The starting design was a 68-residue minibinder with no settled place on its target: the prediction could not say with confidence how the two fitted together. That target was methylmalonyl-CoA epimerase from Bacillales, or possibly one domain of it.

Target sequence: MNLQLFGPSAKLHHIGLAVNQIDSQYLDQEEITEDPIQRVKVGFVSIADASIELIQPLNDQSPIHNSLKKGNKFVHLCFEVDDIHESLSCAESHQFKVIQQPVPAAAFANRKIAWVYHREWGLFELLERDRTI

Starting binder sequence: NNSDEENNKFISPKKLVKVLDKFADKADTEDELEEMLDMIADAGEFFGVSDKDVRRLTKKVKKKLAQL

Modelled complex:
Amino acid sequence: MNLQLFGPSAKLHHIGLAVNQIDSQYLDQEEITEDPIQRVKVGFVSIADASIELIQPLNDQSPIHNSLKKGNKFVHLCFEVDDIHESLSCAESHQFKVIQQPVPAAAFANRKIAWVYHREWGLFELLERDRTI
Amino acid sequence: NNSDEENNKFISPKKLVKVLDKFADKADTEDELEEMLDMIADAGEFFGVSDKDVRRLTKKVKKKLAQL
Repeated sequence: MNLQLFGPSAKLHHIGLAVNQIDSQYLDQEEITEDPIQRVKVGFVSIADASIELIQPLNDQSPIHNSLKKGNKFVHLCFEVDDIHESLSCAESHQFKVIQQPVPAAAFANRKIAWVYHREWGLFELLERDRTI
Repeated sequence: NNSDEENNKFISPKKLVKVLDKFADKADTEDELEEMLDMIADAGEFFGVSDKDVRRLTKKVKKKLAQL
């Protein structure tokens, strides 16, 4: 059964994983993006067809540092969608709560992202798909 | 920088605490309040919300549950 929680256009974009340290064996420093506001480093690898966003604390003040000390390994799934506002309405009809309305994300060339939460399934990111006119 | 930082990819724990406070204020049924407890726990476990904020938010929700 294909669940259309975010509408029919949704496709998996990446899986976010919290890690203590991004292994330099897999990513060079140039492939790692620092986010000083969120106090994280992020880098992308592939496992088969899946794009994996590795998320490391930037420093001791990183918000994910406490969750990593508790053994937290999984952070979120990100789905790319055609119309982020329609997808948010669809998610709310499926018991998701919108915890961040669409905002441009520098990491995705100012494409808009939103965050939704489901009590049973956890945290999800929606990413606005690039459009051609 | 700072003006562009509103475009952050990842939700900050400070933002999440504000959202959780709003949801806790609006929650009125046992099911809604129990959902809030789960969400607050996940915020601490997985999303970097401090132990202090988790305790504060949990206390707020448990107080509302006790008043039902």

All structures and binding effects described here are model predictions, and experiments might show something different. Every replacement was made in the binder, on the best design so far, called the current lead.

## Design 1: Phe46→Pro

Binder Phe46 sat in a loop and, without a reliable starting pose, had no contacts that could be assigned. With proline there, the design came out far ahead in the prediction and became the current lead.

The binder now had a defined position, with Pro46 resting against the target's Phe74 and Leu123. Proline restricts the backbone and offers a compact nonpolar ring, so it may have both shaped the loop and suited this hydrophobic patch.

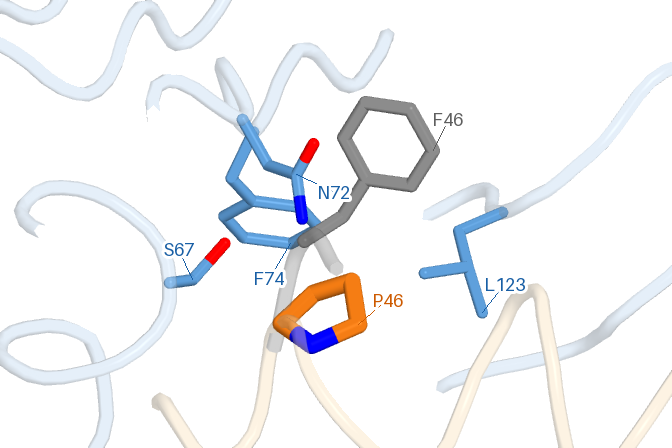
Phe46→Pro, with the old side chain in gray, the new one in orange, and target residues Ser67, Asn72, Phe74 and Leu123 in blue. In every panel, a dashed line is a polar contact in that particular model; the discussion ignores those that don't recur across predictions.

## Design 2: Asn8→Ala + Glu35→Phe

The binder's loop residue Asn8 brushed target Gln38, Val103, Pro104, Ala105 and Ile113, while Glu35, in helix 2, lay against target Arg119. The pair came out far behind in the prediction.

The binder could no longer be placed reliably, leaving no new contacts to inspect. Removing an acid beside an arginine may have contributed, but this design could not separate the two replacements.

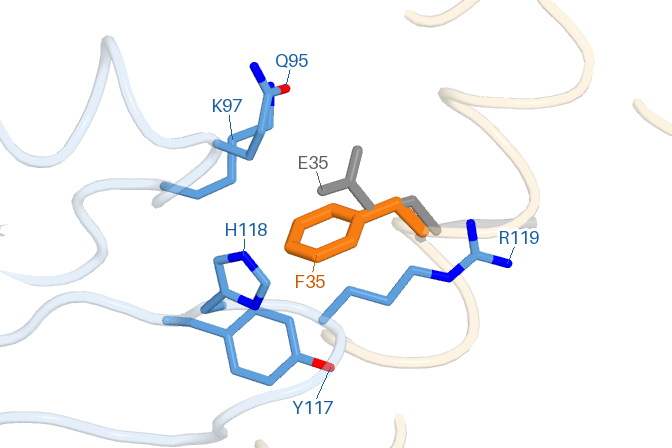
Glu35→Phe, laid onto the earlier design's pose, near target Lys97, Tyr117 and Arg119.

## Design 3: Ala43→Thr

Ala43, in the binder's helix 2, only grazed target Leu123. Threonine came out about level in the prediction, and the current lead kept its alanine.

Thr43 packed against target Tyr117 and Leu123. There seemed to be room for a slightly larger side chain, but filling it brought no evident benefit.

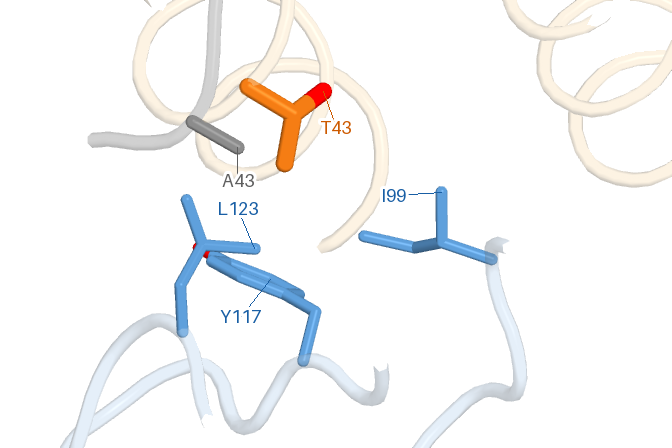
Ala43→Thr beside target Ile99, Tyr117 and Leu123.

## Design 4: Leu16→Phe + Met39→Phe

In binder helix 1, Leu16 made light contact with target Ile99; in helix 2, Met39 leaned on target Lys97 and Tyr117. The prediction put the double replacement far behind.

No dependable pose emerged. A rigid ring may fit poorly where flexible methionine can adapt, though the extra bulk at position 16 could equally have been responsible.

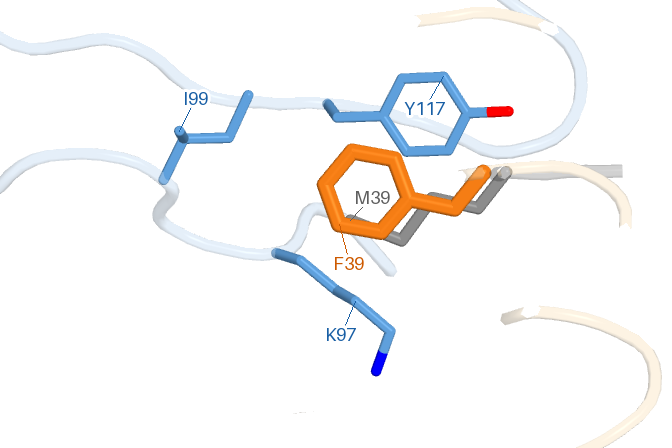
Met39→Phe with target Lys97, Ile99 and Tyr117.

## Design 5: Glu35→Phe

Binder Glu35, which rested on target Arg119, was now replaced on its own. This design came out behind in the prediction.

Phe35 still touched target Arg119 and also reached Lys97 and Tyr117. The added packing apparently did not make up for losing a negative charge near the target's basic side chains.

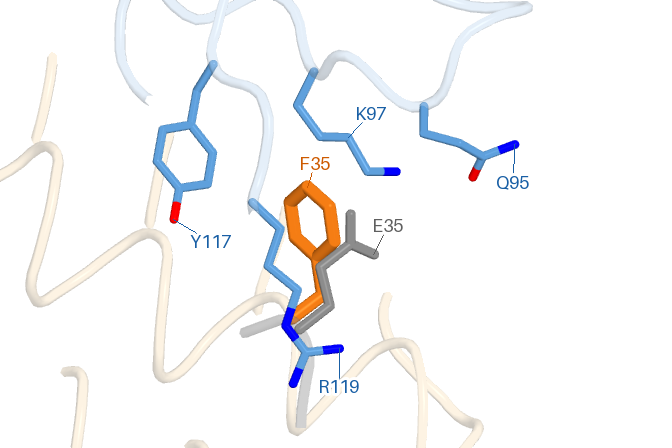
Glu35→Phe among target Gln95, Lys97, Tyr117 and Arg119.

## Design 6: Lys9→Asn + Asp42→Glu

From a binder loop, Lys9 formed salt bridges with target Glu53 and Glu125 and a backbone hydrogen bond to Trp115. Asp42, in helix 2, packed against and hydrogen-bonded to target Tyr117. Replacing both left the design behind in the prediction.

Glu42 preserved the tyrosine contacts, but Asn9 made only glancing ones, and binder Asp38 lost its backbone hydrogen bond to target Tyr117. Binder Glu45 picked up packing on target Asn66. The missing salt bridges are the likeliest cause, since a short, neutral amide cannot supply them, though neither replacement was tested alone.

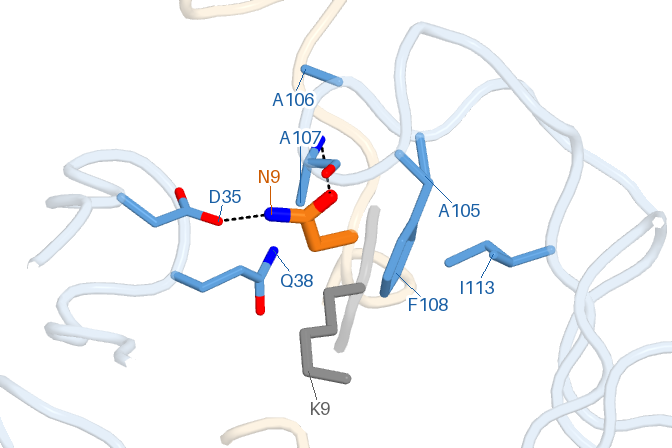
Lys9→Asn near target Asp35, Ala105, Ala107 and Ile113.

## Design 7: Val19→Ser

Val19, in binder helix 1, made a nonpolar contact with target Ile99. In the prediction, serine came out behind.

Ser19 hydrogen-bonded to the backbone of target Ile99 instead, and binder Glu45 moved its packing from target Ser67 to Asn66. A hydroxyl must give up water to make such a bond, so this was probably a poor trade for hydrophobic packing.

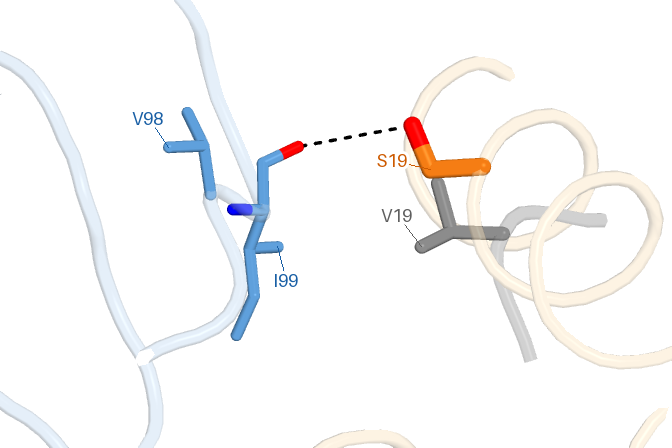
Val19→Ser next to target Val98 and Ile99.

## Design 8: Ile11→Lys + Ala43→Leu

The binder's loop residue Ile11 lay against target Gln100, and Ala43 just reached target Leu123. Together, their replacements came out behind in the prediction.

Lys11 added hydrogen bonds involving target Ile99 and Gln100, and Leu43 packed against target Ile99, Tyr117 and Leu123. Elsewhere, binder Lys9 and Glu45 lost packing on target Glu53 and Ser67, respectively, and binder Asp38 lost its bond to target Tyr117. Local gains may have come at the expense of the wider fit.

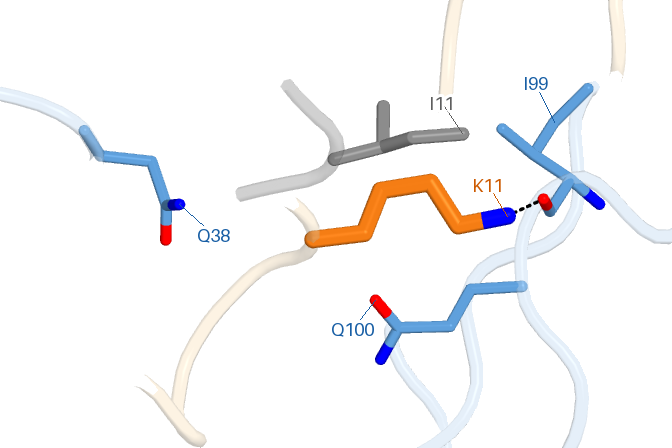
Ile11→Lys with target Gln38, Ile99 and Gln100.

## Design 9: Ser3→Leu + Lys9→Arg

Ser3, in a binder loop, had no lasting contact with the target, whereas Lys9 paired with target Glu53 and Glu125. The design fell behind the current lead in the prediction.

Leu3 found no steady partner either. Arg9 kept the salt bridges, hydrogen-bonded to target His14 and packed against Ala105, Phe108 and Ile113. However, binder Asp38 again lost its bond to target Tyr117, and binder Glu45 its contact with target Ser67. The bulkier arginine may have nudged helix 2, although a cost from Leu3 cannot be excluded.

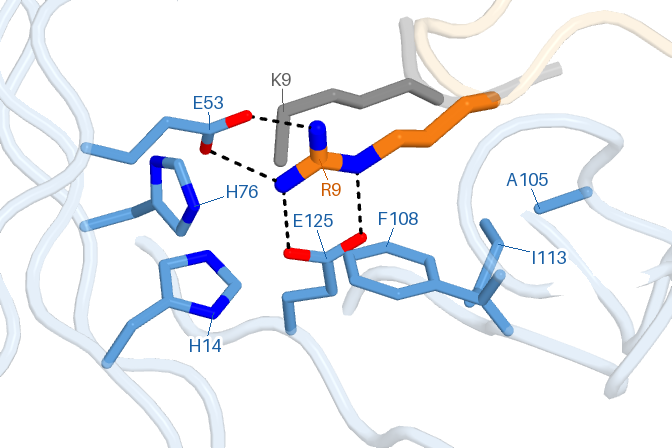
Lys9→Arg among target His14, Glu53, Phe108 and Glu125.

## Design 10: Ile11→Pro + Val19→Thr

Binder Ile11 and Val19 rested on target Gln100 and Ile99, respectively. This pair came out ahead in the prediction, and both replacements joined Pro46 in the current lead.

Pro11 retained the contact with target Gln100 and added Trp115, perhaps also steadying its loop. Thr19 still packed against target Ile99, plausibly because threonine, unlike serine, keeps valine's branched shape. Proline offers the more visible explanation, but the gain belongs to the pair.

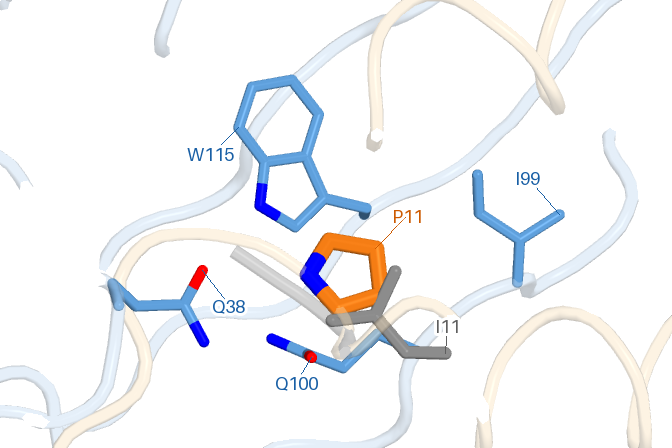
Ile11→Pro beside target Gln38, Ile99, Gln100 and Trp115.

## Design 11: Asp38→Thr + Phe47→Tyr

Asp38, in binder helix 2, made a salt bridge with target Arg119 and a backbone hydrogen bond to Tyr117. The binder's loop residue Phe47 nestled among target Phe74, Ile99, Trp115 and Leu123. The design came out far behind in the prediction.

Thr38 only skimmed the aspartate's partners, and Tyr47 packed against target Leu123 alone. Binder Phe10 also lost a backbone hydrogen bond to target Gln38, and binder Phe23 its contact with target Val98. Both the lost charge and a hydroxyl in a nonpolar patch could have hurt.

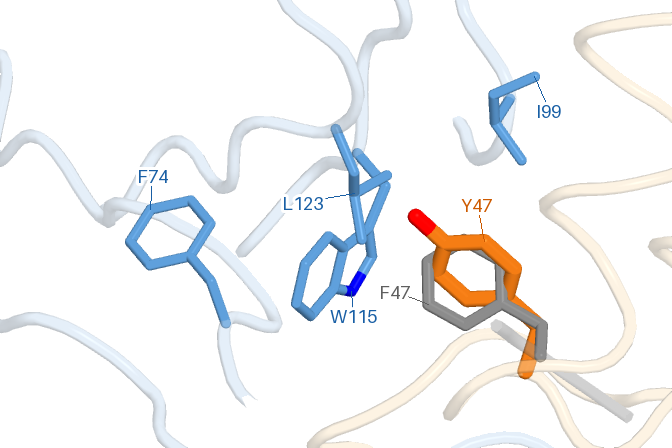
Phe47→Tyr with target Phe74, Ile99, Trp115 and Leu123.

## Design 12: Pro11→Lys + Phe47→Tyr

Binder Pro11 touched target Gln100 and Trp115, and binder Phe47 met the same tryptophan within its hydrophobic patch. With both replaced, the design landed far behind in the prediction.

Its pose was too uncertain for contacts to explain the result. Loosening one loop while adding polarity to another may have removed supports on which the fit depended.

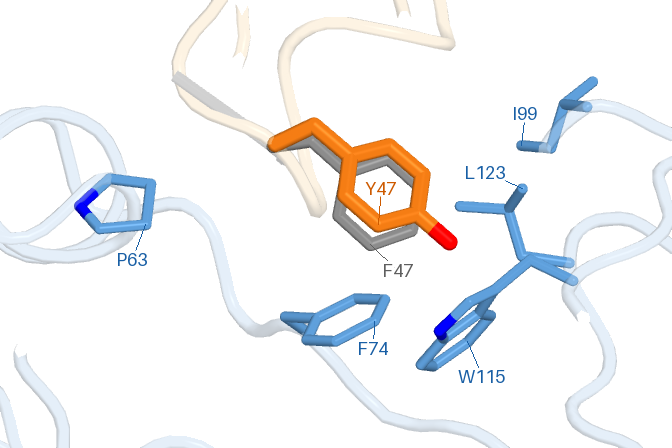
Phe47→Tyr, laid onto the earlier design's pose, near target Phe74, Ile99, Trp115 and Leu123.

## Design 13: Asn7→Val + Phe47→Met

Asn7, in a binder loop, lightly touched target Asp35 and the stretch from Pro104 to Ala106, while binder Phe47 covered the hydrophobic patch. The prediction placed this combination behind.

Val7 made a backbone-to-backbone hydrogen bond with target Ala106, and binder Ala43 settled against target Leu123. Met47 held on to target Trp115 and Leu123 but missed Phe74 and Ile99. A slender chain may be unable to span the patch as a ring does, though its effect was not isolated.

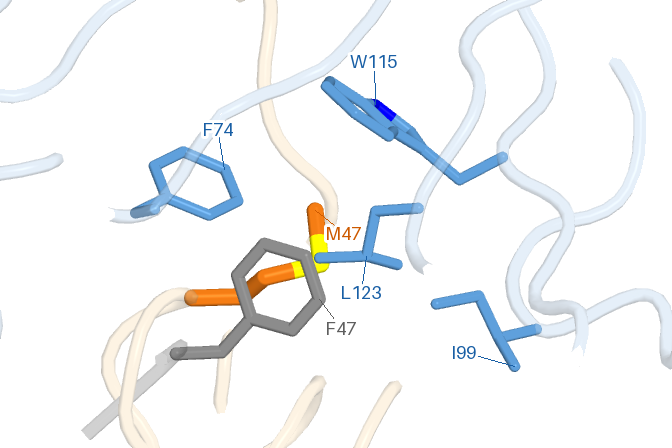
Phe47→Met amid target Phe74, Ile99, Trp115 and Leu123.

## Design 14: Pro11→Tyr + Asp42→Met

In the current lead, Pro11 sat against target Gln100 and Trp115, and binder Asp42 hydrogen-bonded to target Tyr117. These replacements came out far behind in the prediction.

The binder shifted. Tyr11 packed against target Ile37 and Gln100, while Met42 touched target Tyr117, Gly122 and Leu123 without the hydrogen bond. Binder Phe10 gained contacts with target Val103 and Pro104, but binder Lys9 lost its salt bridges and its bond to target Trp115. That loss probably mattered, and it shows how a residue can be dislodged without being replaced.

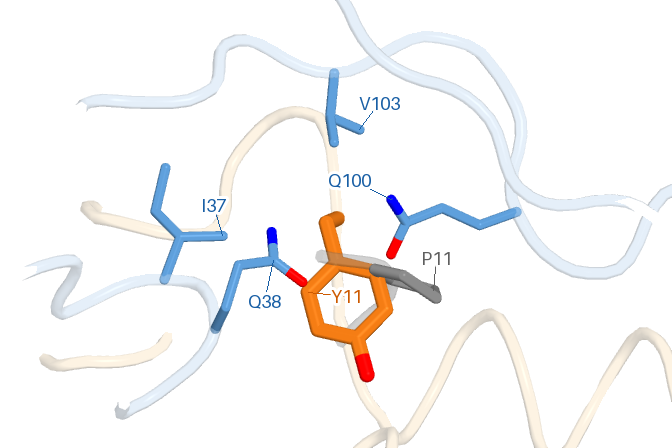
Pro11→Tyr, with the old binder laid onto the new pose, near target Ile37, Gln38, Gln100 and Val103.

## Design 15: Glu35→Phe

Binder Glu35 still lay against target Arg119, now in a design carrying Pro11 and Thr19. Phenylalanine again came out behind in the prediction.

The ring reached target Lys97, Tyr117 and Arg119 as before, and binder Met39 gained packing on target Ile99. The same result in two backgrounds suggests that an acid suits this spot better than extra nonpolar surface.

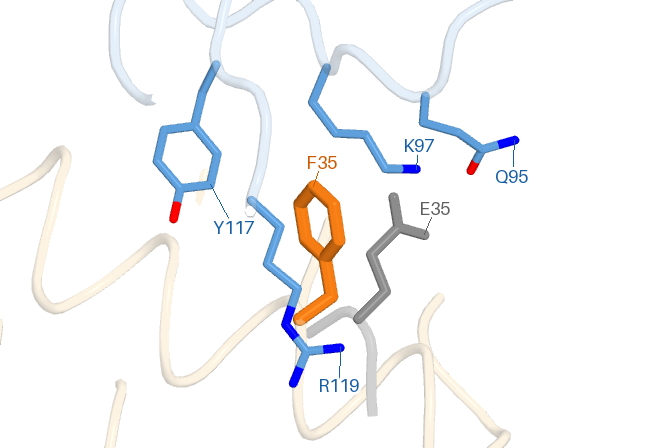
Glu35→Phe beside target Gln95, Lys97, Tyr117 and Arg119.

## Design 16: Ser3→Tyr + Phe47→Tyr

Binder Ser3 had no regular partner, while Phe47 contacted target Phe74, Ile99, Trp115 and Leu123. With tyrosine at both positions, the design finished far behind in the prediction.

Tyr3 reached target Ile37, but Tyr47 kept only target Phe74 and Leu123, and binder Phe10 lost its backbone bond to target Gln38. Tyr47 had now fared very poorly alongside three different replacements, which points to its hydroxyl as a liability without proving it.

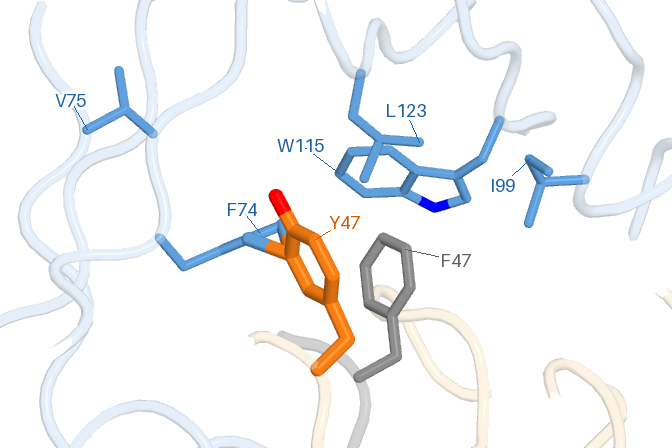
Phe47→Tyr near target Phe74, Val75, Ile99, Trp115 and Leu123.

## Design 17: Ser12→Gln + Phe23→Tyr

The binder's loop residue Ser12 brushed target Gln38 and Gln100, and Phe23, in binder helix 1, leaned on target Lys97 and Val98. The pair came out ahead in the prediction and became the current lead.

Gln12 only grazed target Gln100. Tyr23 stayed against target Lys97 and hydrogen-bonded to the backbone of Val98. Binder Asn7 gained packing and a hydrogen bond with target Asp35, and binder Asn8 a backbone hydrogen bond to target Gln100. Here a tyrosine had a polar partner, which plausibly helped, although either replacement could have contributed.

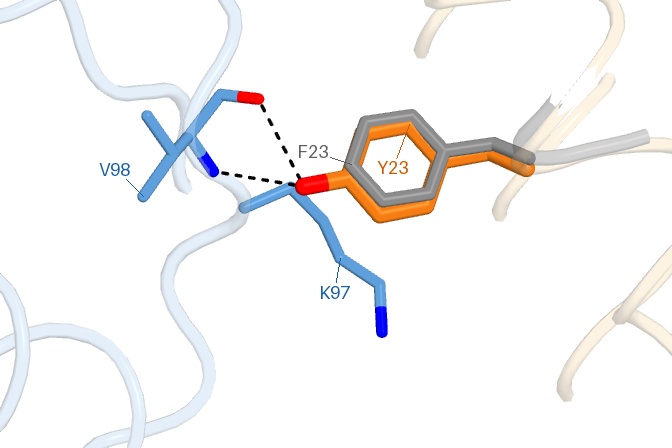
Phe23→Tyr with target Lys97 and Val98.

## What this target wants from a binder

Design 17 was the best overall, far ahead of the start in the prediction and with a confidently modelled interface. It carried Ile11→Pro + Ser12→Gln + Val19→Thr + Phe23→Tyr + Phe46→Pro.

Final binder sequence: NNSDEENNKFPQPKKLVKTLDKYADKADTEDELEEMLDMIADAGEPFGVSDKDVRRLTKKVKKKLAQL

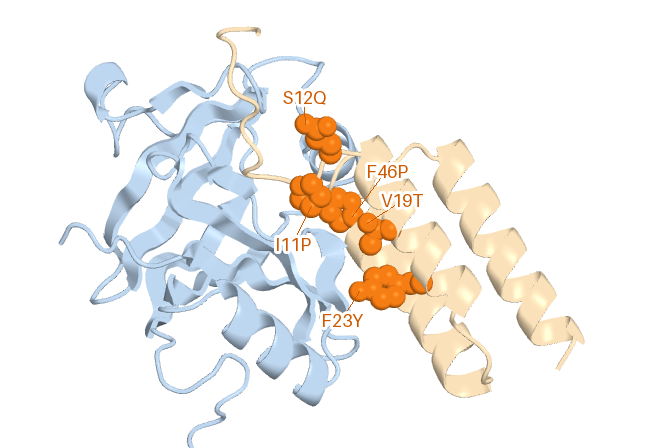
The final complex, with the target in pale blue, the binder in pale orange, and side chains that differ from the start as orange spheres.

The predictions favor nonpolar rings on the target patch formed by Phe74, Ile99, Trp115 and Leu123: proline at binder position 46, the only replacement to bring a large gain alone, and phenylalanine at 47.

In the binder loop spanning positions 7 to 11, they favor lysine at 9 to pair with target Glu53 and Glu125. Around it, binder Asn7 and Asn8 supply hydrogen bonds, Phe10 covers target Val40, Ile55 and Trp115, and a proline at 11 meets target Gln100 and Trp115.

Along binder helix 2, the favored pattern is mostly acidic: Asp31, Glu35 and Asp38 by target Arg119, Asp42 by target Tyr117, and Glu45 by target Lys70, with the binder's flexible Met39 packing between them. In helix 1, a small branched residue suits position 19, and tyrosine at 23 combines packing with a bond to the target's backbone.

The predictions argue against phenylalanine at binder position 35 and serine at 19. Less directly, because the evidence comes from pairs, they also discourage tyrosine or methionine at 47, phenylalanines at 16 and 39 together, and replacing binder Lys9, Pro11, Asp38 or Asp42. Extra local contact was often not enough: the favored designs added to the interface while keeping its salt bridges and hydrophobic packing in place.